The target is a PPOX class F420-dependent oxidoreductase from Chloroflexota: MSGSPKPFVGLERQEYMSLTTFRKTGVPVSTPVWFAQAENRLYVLTDKKSGKVKRIRNNSAVTVAPCTSSGKLLGSAVEAQVRILPPEEESAAVRALNKKYSWKKKVFELMLVLQRSKRQNIYLEIVER

The starting binder is a nanobody: EVQLVESGGGLVQAGGSLRLSCAASGFTVSSNDMYWYRQAPGKEREWVAAIFKDGGTSYADSVKGRFTISRDNSKNTVYLQMNSLKPEDTAVYYCNVNLVITPILDIDYWGQGTQVTVSS

Modelled complex:
């Protein structure tokens, strides 16, 4: 029992997950995102300007499912709850994401610098509901 | 450049029909979930219909059985067939898509809207 069933087991070894957030009306919007799992939590990096951040501020109930980089679902959705991390609580999310994505995150960040993109990082903490 | 251009609105008698079109450019309609919204004077914008990339559809209760969303992938266009129109369907109708721009950024795009007026 306690050694096997865990939240988010379908996300093991997955590079992307489909994060479904909901508009005020209940209409779902699914986006593939990078994520890292630590213990019973998932961490997601996003931009403050993203539509998903606006939706989460209205409704913190979400679902997550494994997917390809293009969002093709690879498994069942799990109901979850999301919190936007305040800056003083971001260190665990930063470490988990850096550990999982290492060189890919470095390459992505370099691309943003080369494109002169202004990035306003937001870290999300996701727990099963 | 991402653009959504709605057309097909107009004045119609109650009980009549209209077909709205949303011509998309800068992205592929079949690879994205597409939405219709509407906004009546003095009211908040409300969702009307969705067509998902897998072809599934969903509708607001107020329009079920009367409206049909569809797409033509060869024309990169989404449609809203509106039948049995009622005066309460009077609104500006908007086409919408949420696009993933980078691995950490998604943006909603909206068309300029097309007016539908249903007279009694």
């Amino acid at each position: 029992m306690s050694g096997s069933p865990k939240p988010f087991v379908g996300l093991e070894r997955q590079e992307y997950m489909s994060l479904t957030t909901f508009r005020k009306t209940g209409v779902p919007v699914s986006t593939p995102v990078w994520f890292a799992q630590a213990e019973n939590r998932l961490y997601v990096l996003t931009d403050k300007k993203s539509g998903k951040v606006k939706r989460i501020r209205n409704n913190s109930a979400v679902t997550v499912a494994p997917c390809t980089s293009s969002g093709k679902l690879l498994g069942s959705a799990v109901e979850a709850q999301v919190r936007i991390l305040p800056p003083e609580e971001e260190s665990a999310a930063v470490r988990a994401l850096n550990k999982k994505y290492s060189w890919k995150k470095k390459v992505f960040e370099l691309m943003l610098v080369l494109q002169r993109s202004k990035r306003q990082n937001i870290y999300l903490e996701i727990v099963e509901r | 450049e991402v653009q959504l251009v709605e057309s097909g609105g107009g004045l119609v008698q109650a009980g009549g029909s209209l077909r709205l079109s949303c011509a998309a450019s800068g992205f592929t309609v079949s690879s994205n979930d597409m939405y219709w919204y509407r906004q009546a004077p003095g009211k908040e914008r409300e969702w009307v219909a969705a067509i998902f990339k897998d072809g599934g559809t969903s509708y607001a209760d107020s329009v079920k059985g009367r409206f049909t969303i569809s797409r033509d992938n060869s024309k990169n266009t989404v449609y809203l067939q509106m039948n049995s129109l009622k005066p309460e369907d009077t609104a500006v109708y908007y086409c919408n898509v949420n696009l993933v721009i980078t691995p950490i950024l998604d943006i909603d795009y909206w068309g300029q809207g097309t007016q539908v007026t249903v007279s009694s």

Residues are numbered sequentially along each chain, not by an antibody scheme. The nanobody's framework and CDR1 meet the target around R23 to P28. Its CDR3 runs across target strand residues V29 and T31, reaches W34 and F108, and follows the stretch from L45 to R55. All structures and effects here are computational: each verdict rests on a predicted interface, and nothing is measured.

Problem. The first mutant carries N98D/D106K in CDR3. How does it compare with the start?

Solution. It is predicted to weaken binding greatly. Originally, binder N98 rests on target V29, while binder D106 forms salt bridges with target K52 and R55. The mutant cannot be placed reliably. A lysine facing those positive charges is a plausible cause, though the swaps are not separated. The start remains the working design.

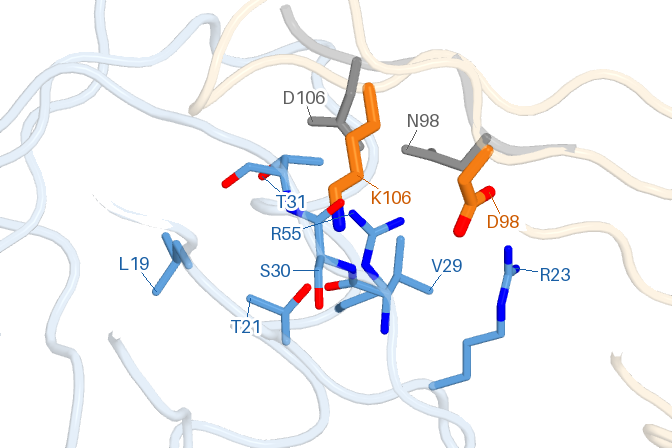
N98D/D106K laid onto the earlier pose, with old side chains gray, new ones orange, and target residues including R23, V29 and R55 blue. Only one of the repeated predictions is pictured each time, with dashes for its possible hydrogen bonds; the text follows the consensus of the predictions, so the two can differ.

Problem. What follows from Y35M/D106T/D108T?

Solution. Predicted binding weakens sharply, and the mutant is dropped. The threonines remove the charges that pair binder D106 with target K52 and R55, and binder D108 with target R23 and R55. Methionine replaces a tyrosine that hydrogen-bonds to the backbone of target P28. No dependable pose emerges to apportion the damage.

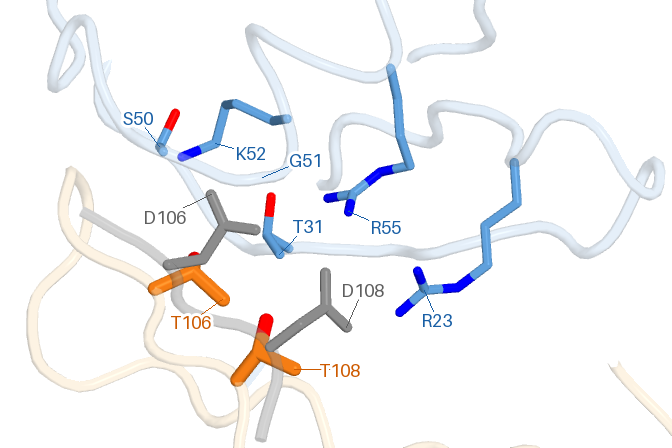
D106T/D108T beside target R23, K52 and R55.

Problem. How does the CDR2 pair K53Q/S58L fare?

Solution. This pair is predicted to strengthen binding, and joins the working design. Binder K53 only grazes target S70, whereas glutamine hydrogen-bonds to its backbone. Binder S58 has no lasting contact, and leucine brushes target P28. Either swap could supply the gain, which comes despite a lost salt bridge between binder E44 and target K24.

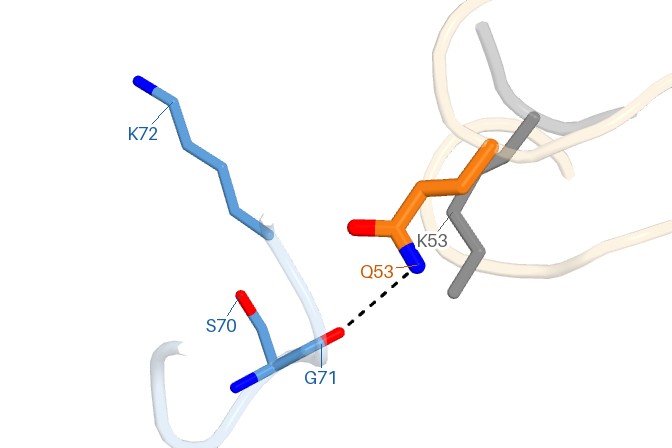
K53Q with target S70, G71 and K72.

Problem. N96H puts a ring at the base of CDR3. What is the effect?

Solution. The swap is predicted to weaken binding, so N96 stays. Histidine, like asparagine, hydrogen-bonds to target R23, and it also packs against it. Elsewhere, binder Q53 loses its bond to target S70, but the local contacts do not explain the decline.

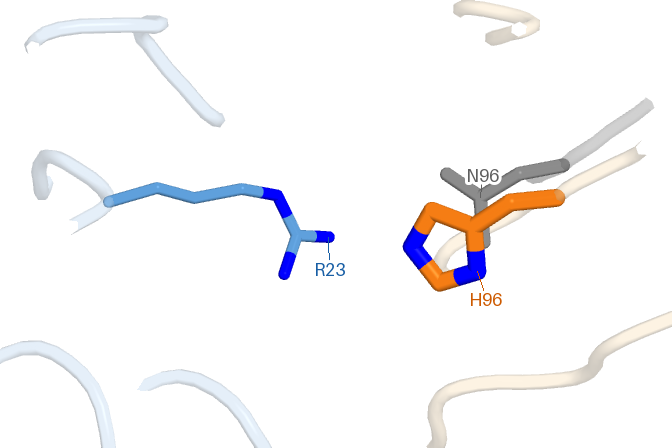
N96H next to target R23.

Problem. What happens with D106Q alone?

Solution. Binding is predicted to weaken greatly, and D106 is kept. The aspartate sits at the start of a target helix, hydrogen-bonding to the backbone of K52 and pairing with the charges of K52 and R55. With the longer, neutral glutamine, no convincing complex forms. A need for a short acidic side chain would explain this, and would fit the lysine and threonine mutants too.

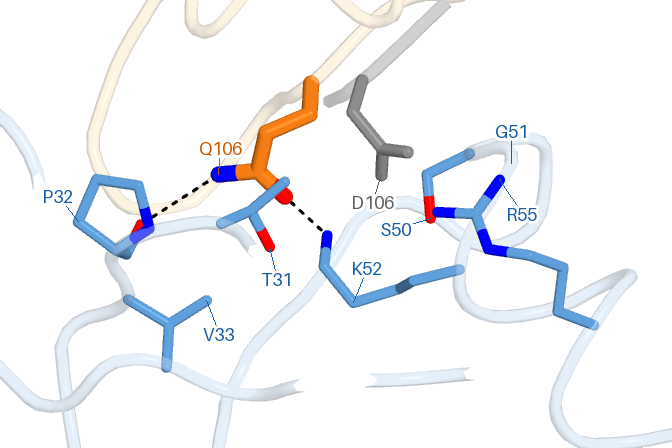
D106Q among target T31, S50, G51, K52 and R55.

Problem. G56S/T102N/P103I alters both CDR2 and CDR3. How does it compare?

Solution. Together the swaps are predicted to strengthen binding, and all are carried forward. Binder P103 touches target W34 and F108; isoleucine keeps these and adds Y16, P32 and V33. Binder N102 leans on target F108, where T102 has no steady contact in the preceding design. Position 56 stays out of the interface. Fuller coverage of a hydrophobic patch is the likely reason, but no mutant isolates P103I.

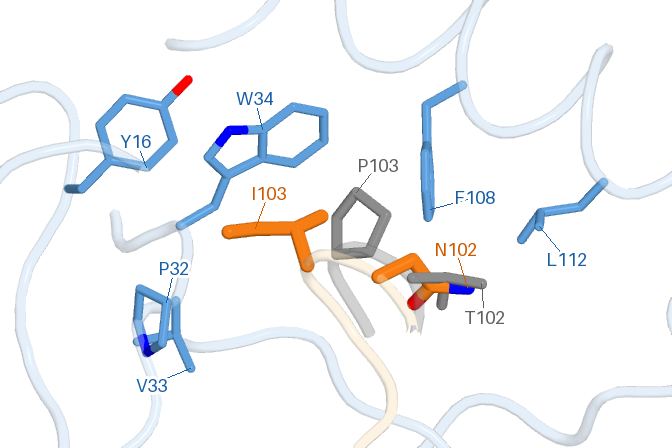
T102N/P103I against target Y16, P32, V33, W34 and F108.

Problem. What does N96R/L105I/D106T do?

Solution. A large weakening of binding is predicted, leaving the working design unchanged. The mutant has no trustworthy pose. Losing binder D106 may suffice, as D106Q suggests. In addition, N96R puts a positive charge where the binder meets target R23, and L105I reshapes a side chain lying on target D47, K49 and S50.

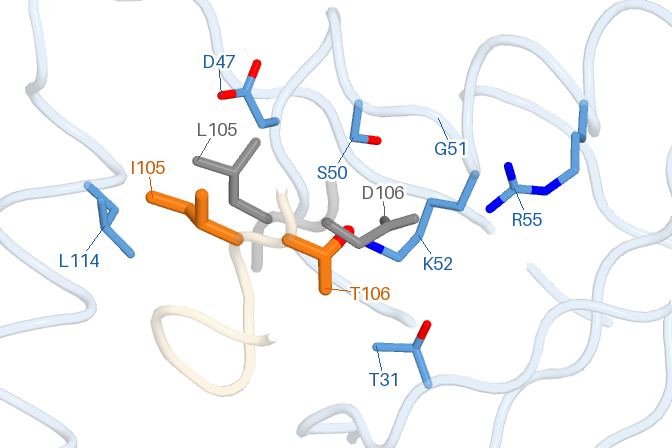
L105I/D106T near target D47, S50, K52 and R55.

Problem. N98Y brings an aromatic side chain into CDR3. What results?

Solution. It is predicted to weaken binding severely and is set aside. Tyrosine keeps asparagine's contact with target V29, adds T31 and hydrogen-bonds to the backbone of S30. However, binder F52 leaves target P28, binder V100 leaves target P32, and the backbone of binder I104 loses its bond to target S50. The ring may gain its own contacts by displacing others.

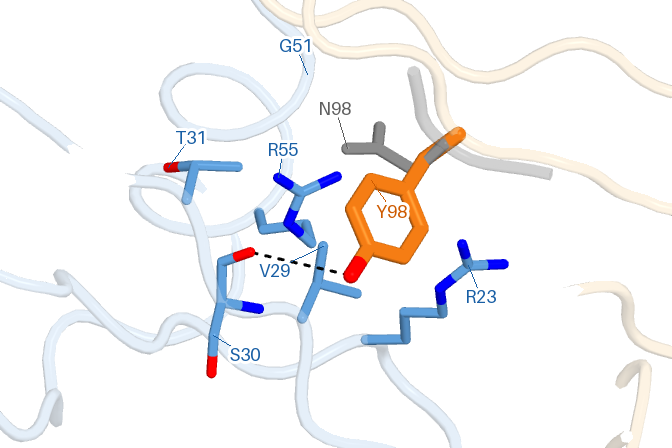
N98Y with target V29, S30 and T31.

Problem. How does the CDR2 swap L58I compare?

Solution. Predicted binding is essentially unchanged, and L58 stays. Both isomers merely skim target P28, so their branching probably matters little.

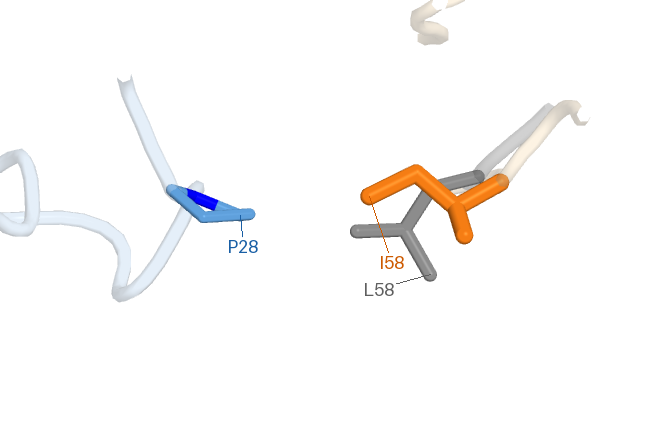
L58I beside target P28.

Problem. What comes of Y35L in CDR1?

Solution. Leucine is predicted to strengthen binding and enters the working design. The tyrosine lies on target V27 and hydrogen-bonds to the backbone of P28. Leucine gives these up and packs against target R23, while binder F52 picks up target V27. This rearranged packing seems to outweigh the lost hydrogen bond.

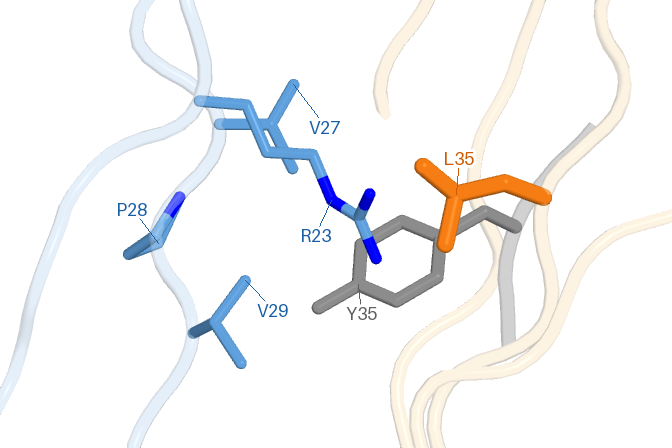
Y35L among target R23, V27, P28 and V29.

Problem. How does L58K/I104L fare?

Solution. This mutant is predicted to weaken binding and is not kept. At binder position 104, leucine reproduces isoleucine's packing on target L45, T46 and F108, along with its backbone bonds. Lysine at 58 loses a light touch on target V27, and binder F52 comes off target P28. The contacts point toward CDR2, though this mutant alone cannot settle it.

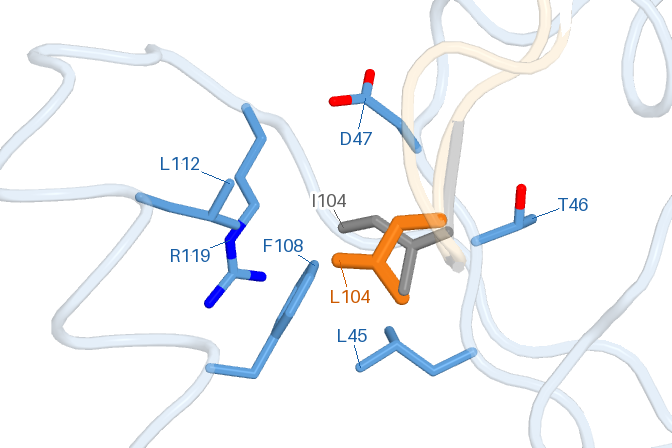
I104L with target L45, T46, D47 and F108.

Problem. What is the effect of L105G in CDR3?

Solution. Glycine is predicted to weaken binding, so leucine remains. Binder L105 covers target D47, K49 and S50, while glycine only just reaches S50 and K52. The backbone of binder D106 loses its bond to target S50, although that residue gains one to target G51. Less packing and a looser loop could both contribute.

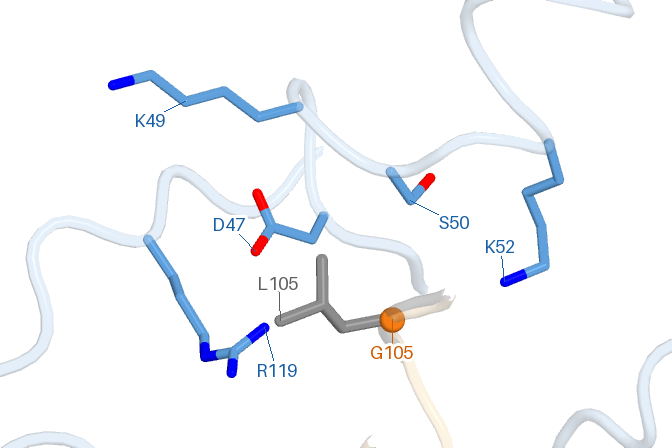
L105G near target D47, K49, S50 and K52.

Problem. What about F52Y/I104L?

Solution. The prediction is weaker binding, and neither swap is retained. Binder F52 rests on target V27 and P28, but tyrosine makes no lasting contact. Binder L104 holds the old packing and adds target R119, while losing the backbone bond to target S50. The tyrosine's hydroxyl may be a poor match for the nonpolar valine and proline.

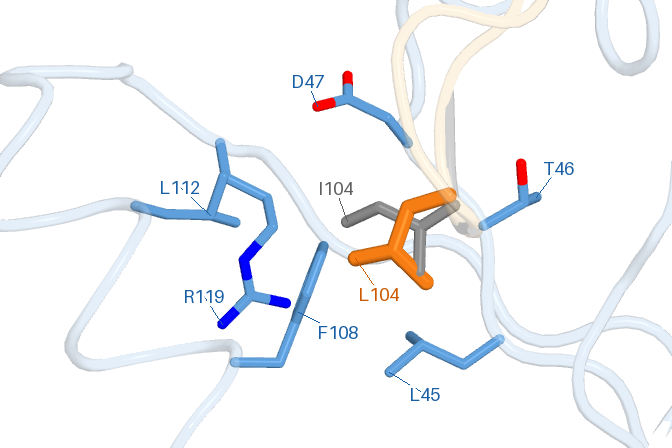
I104L beside target L45, T46, F108 and R119.

Problem. What does I104L do by itself?

Solution. It is predicted to leave binding about the same, and I104 stays. Either side chain packs on target L45, T46 and F108. Backbone bonds to target T46 and D47 persist, though the one to S50 goes. By inference, L58K and F52Y account for the declines in the paired mutants.

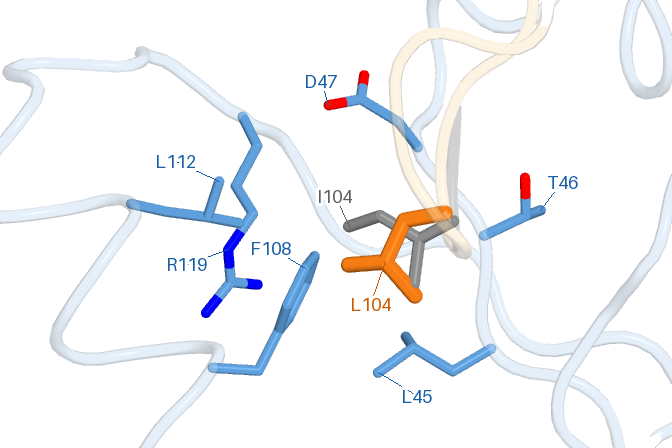
I104L among target L45, T46, D47 and F108.

Problem. With L35 now in the binder, how does N98Y fare?

Solution. Again it is predicted to weaken binding greatly, and N98 is retained. Tyrosine still touches target V29 and adds the bond to the backbone of S30, but this time binder I103 loses target F108. In both backgrounds, extra bulk here appears to disturb contacts further along CDR3.

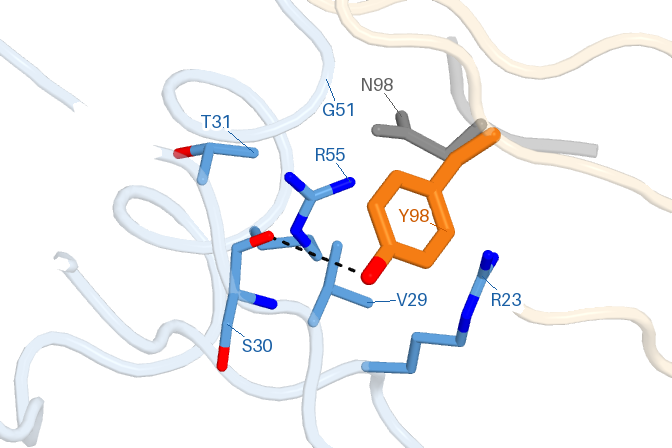
N98Y near target V29, S30, T31 and R55.

The best design overall carries Y35L/K53Q/G56S/S58L/T102N/P103I and is predicted to bind far more strongly than the start, in a confidently modelled complex: EVQLVESGGGLVQAGGSLRLSCAASGFTVSSNDMLWYRQAPGKEREWVAAIFQDGSTLYADSVKGRFTISRDNSKNTVYLQMNSLKPEDTAVYYCNVNLVINIILDIDYWGQGTQVTVSS

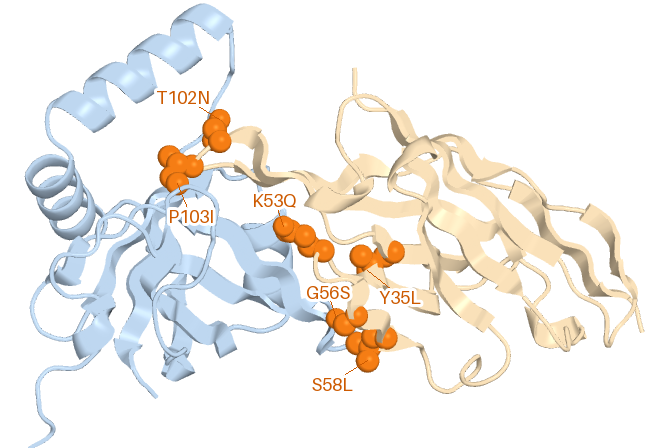
The final complex, with the target pale blue, the binder pale orange, and side chains that differ from the start as orange spheres.

Against this target, the predictions favor a CDR3 that combines acidic and hydrophobic side chains. Binder D106 is the clearest requirement, facing target K52 and R55. Binder D108 pairs with target R23 and R55, though it is never changed alone. On the hydrophobic side, binder I103, introduced alongside N102, spans the patch around target W34 and F108. Position 104 accepts isoleucine or leucine, with its backbone bonded to target T46 and D47, and position 105 does better with leucine than glycine.

Around target R23, the predictions favor leucine at binder 35, with hydrogen bonds from binder Y37 and N96. Binder W47 and F52 cover target T25, V27 and P28, supported by Q53 and a leucine or isoleucine at binder 58. They disfavor removing the charge at binder 106, placing tyrosine at 98 or histidine at 96, and probably tyrosine at 52 or lysine at 58. A larger side chain can add contacts of its own and still leave the predicted interface worse.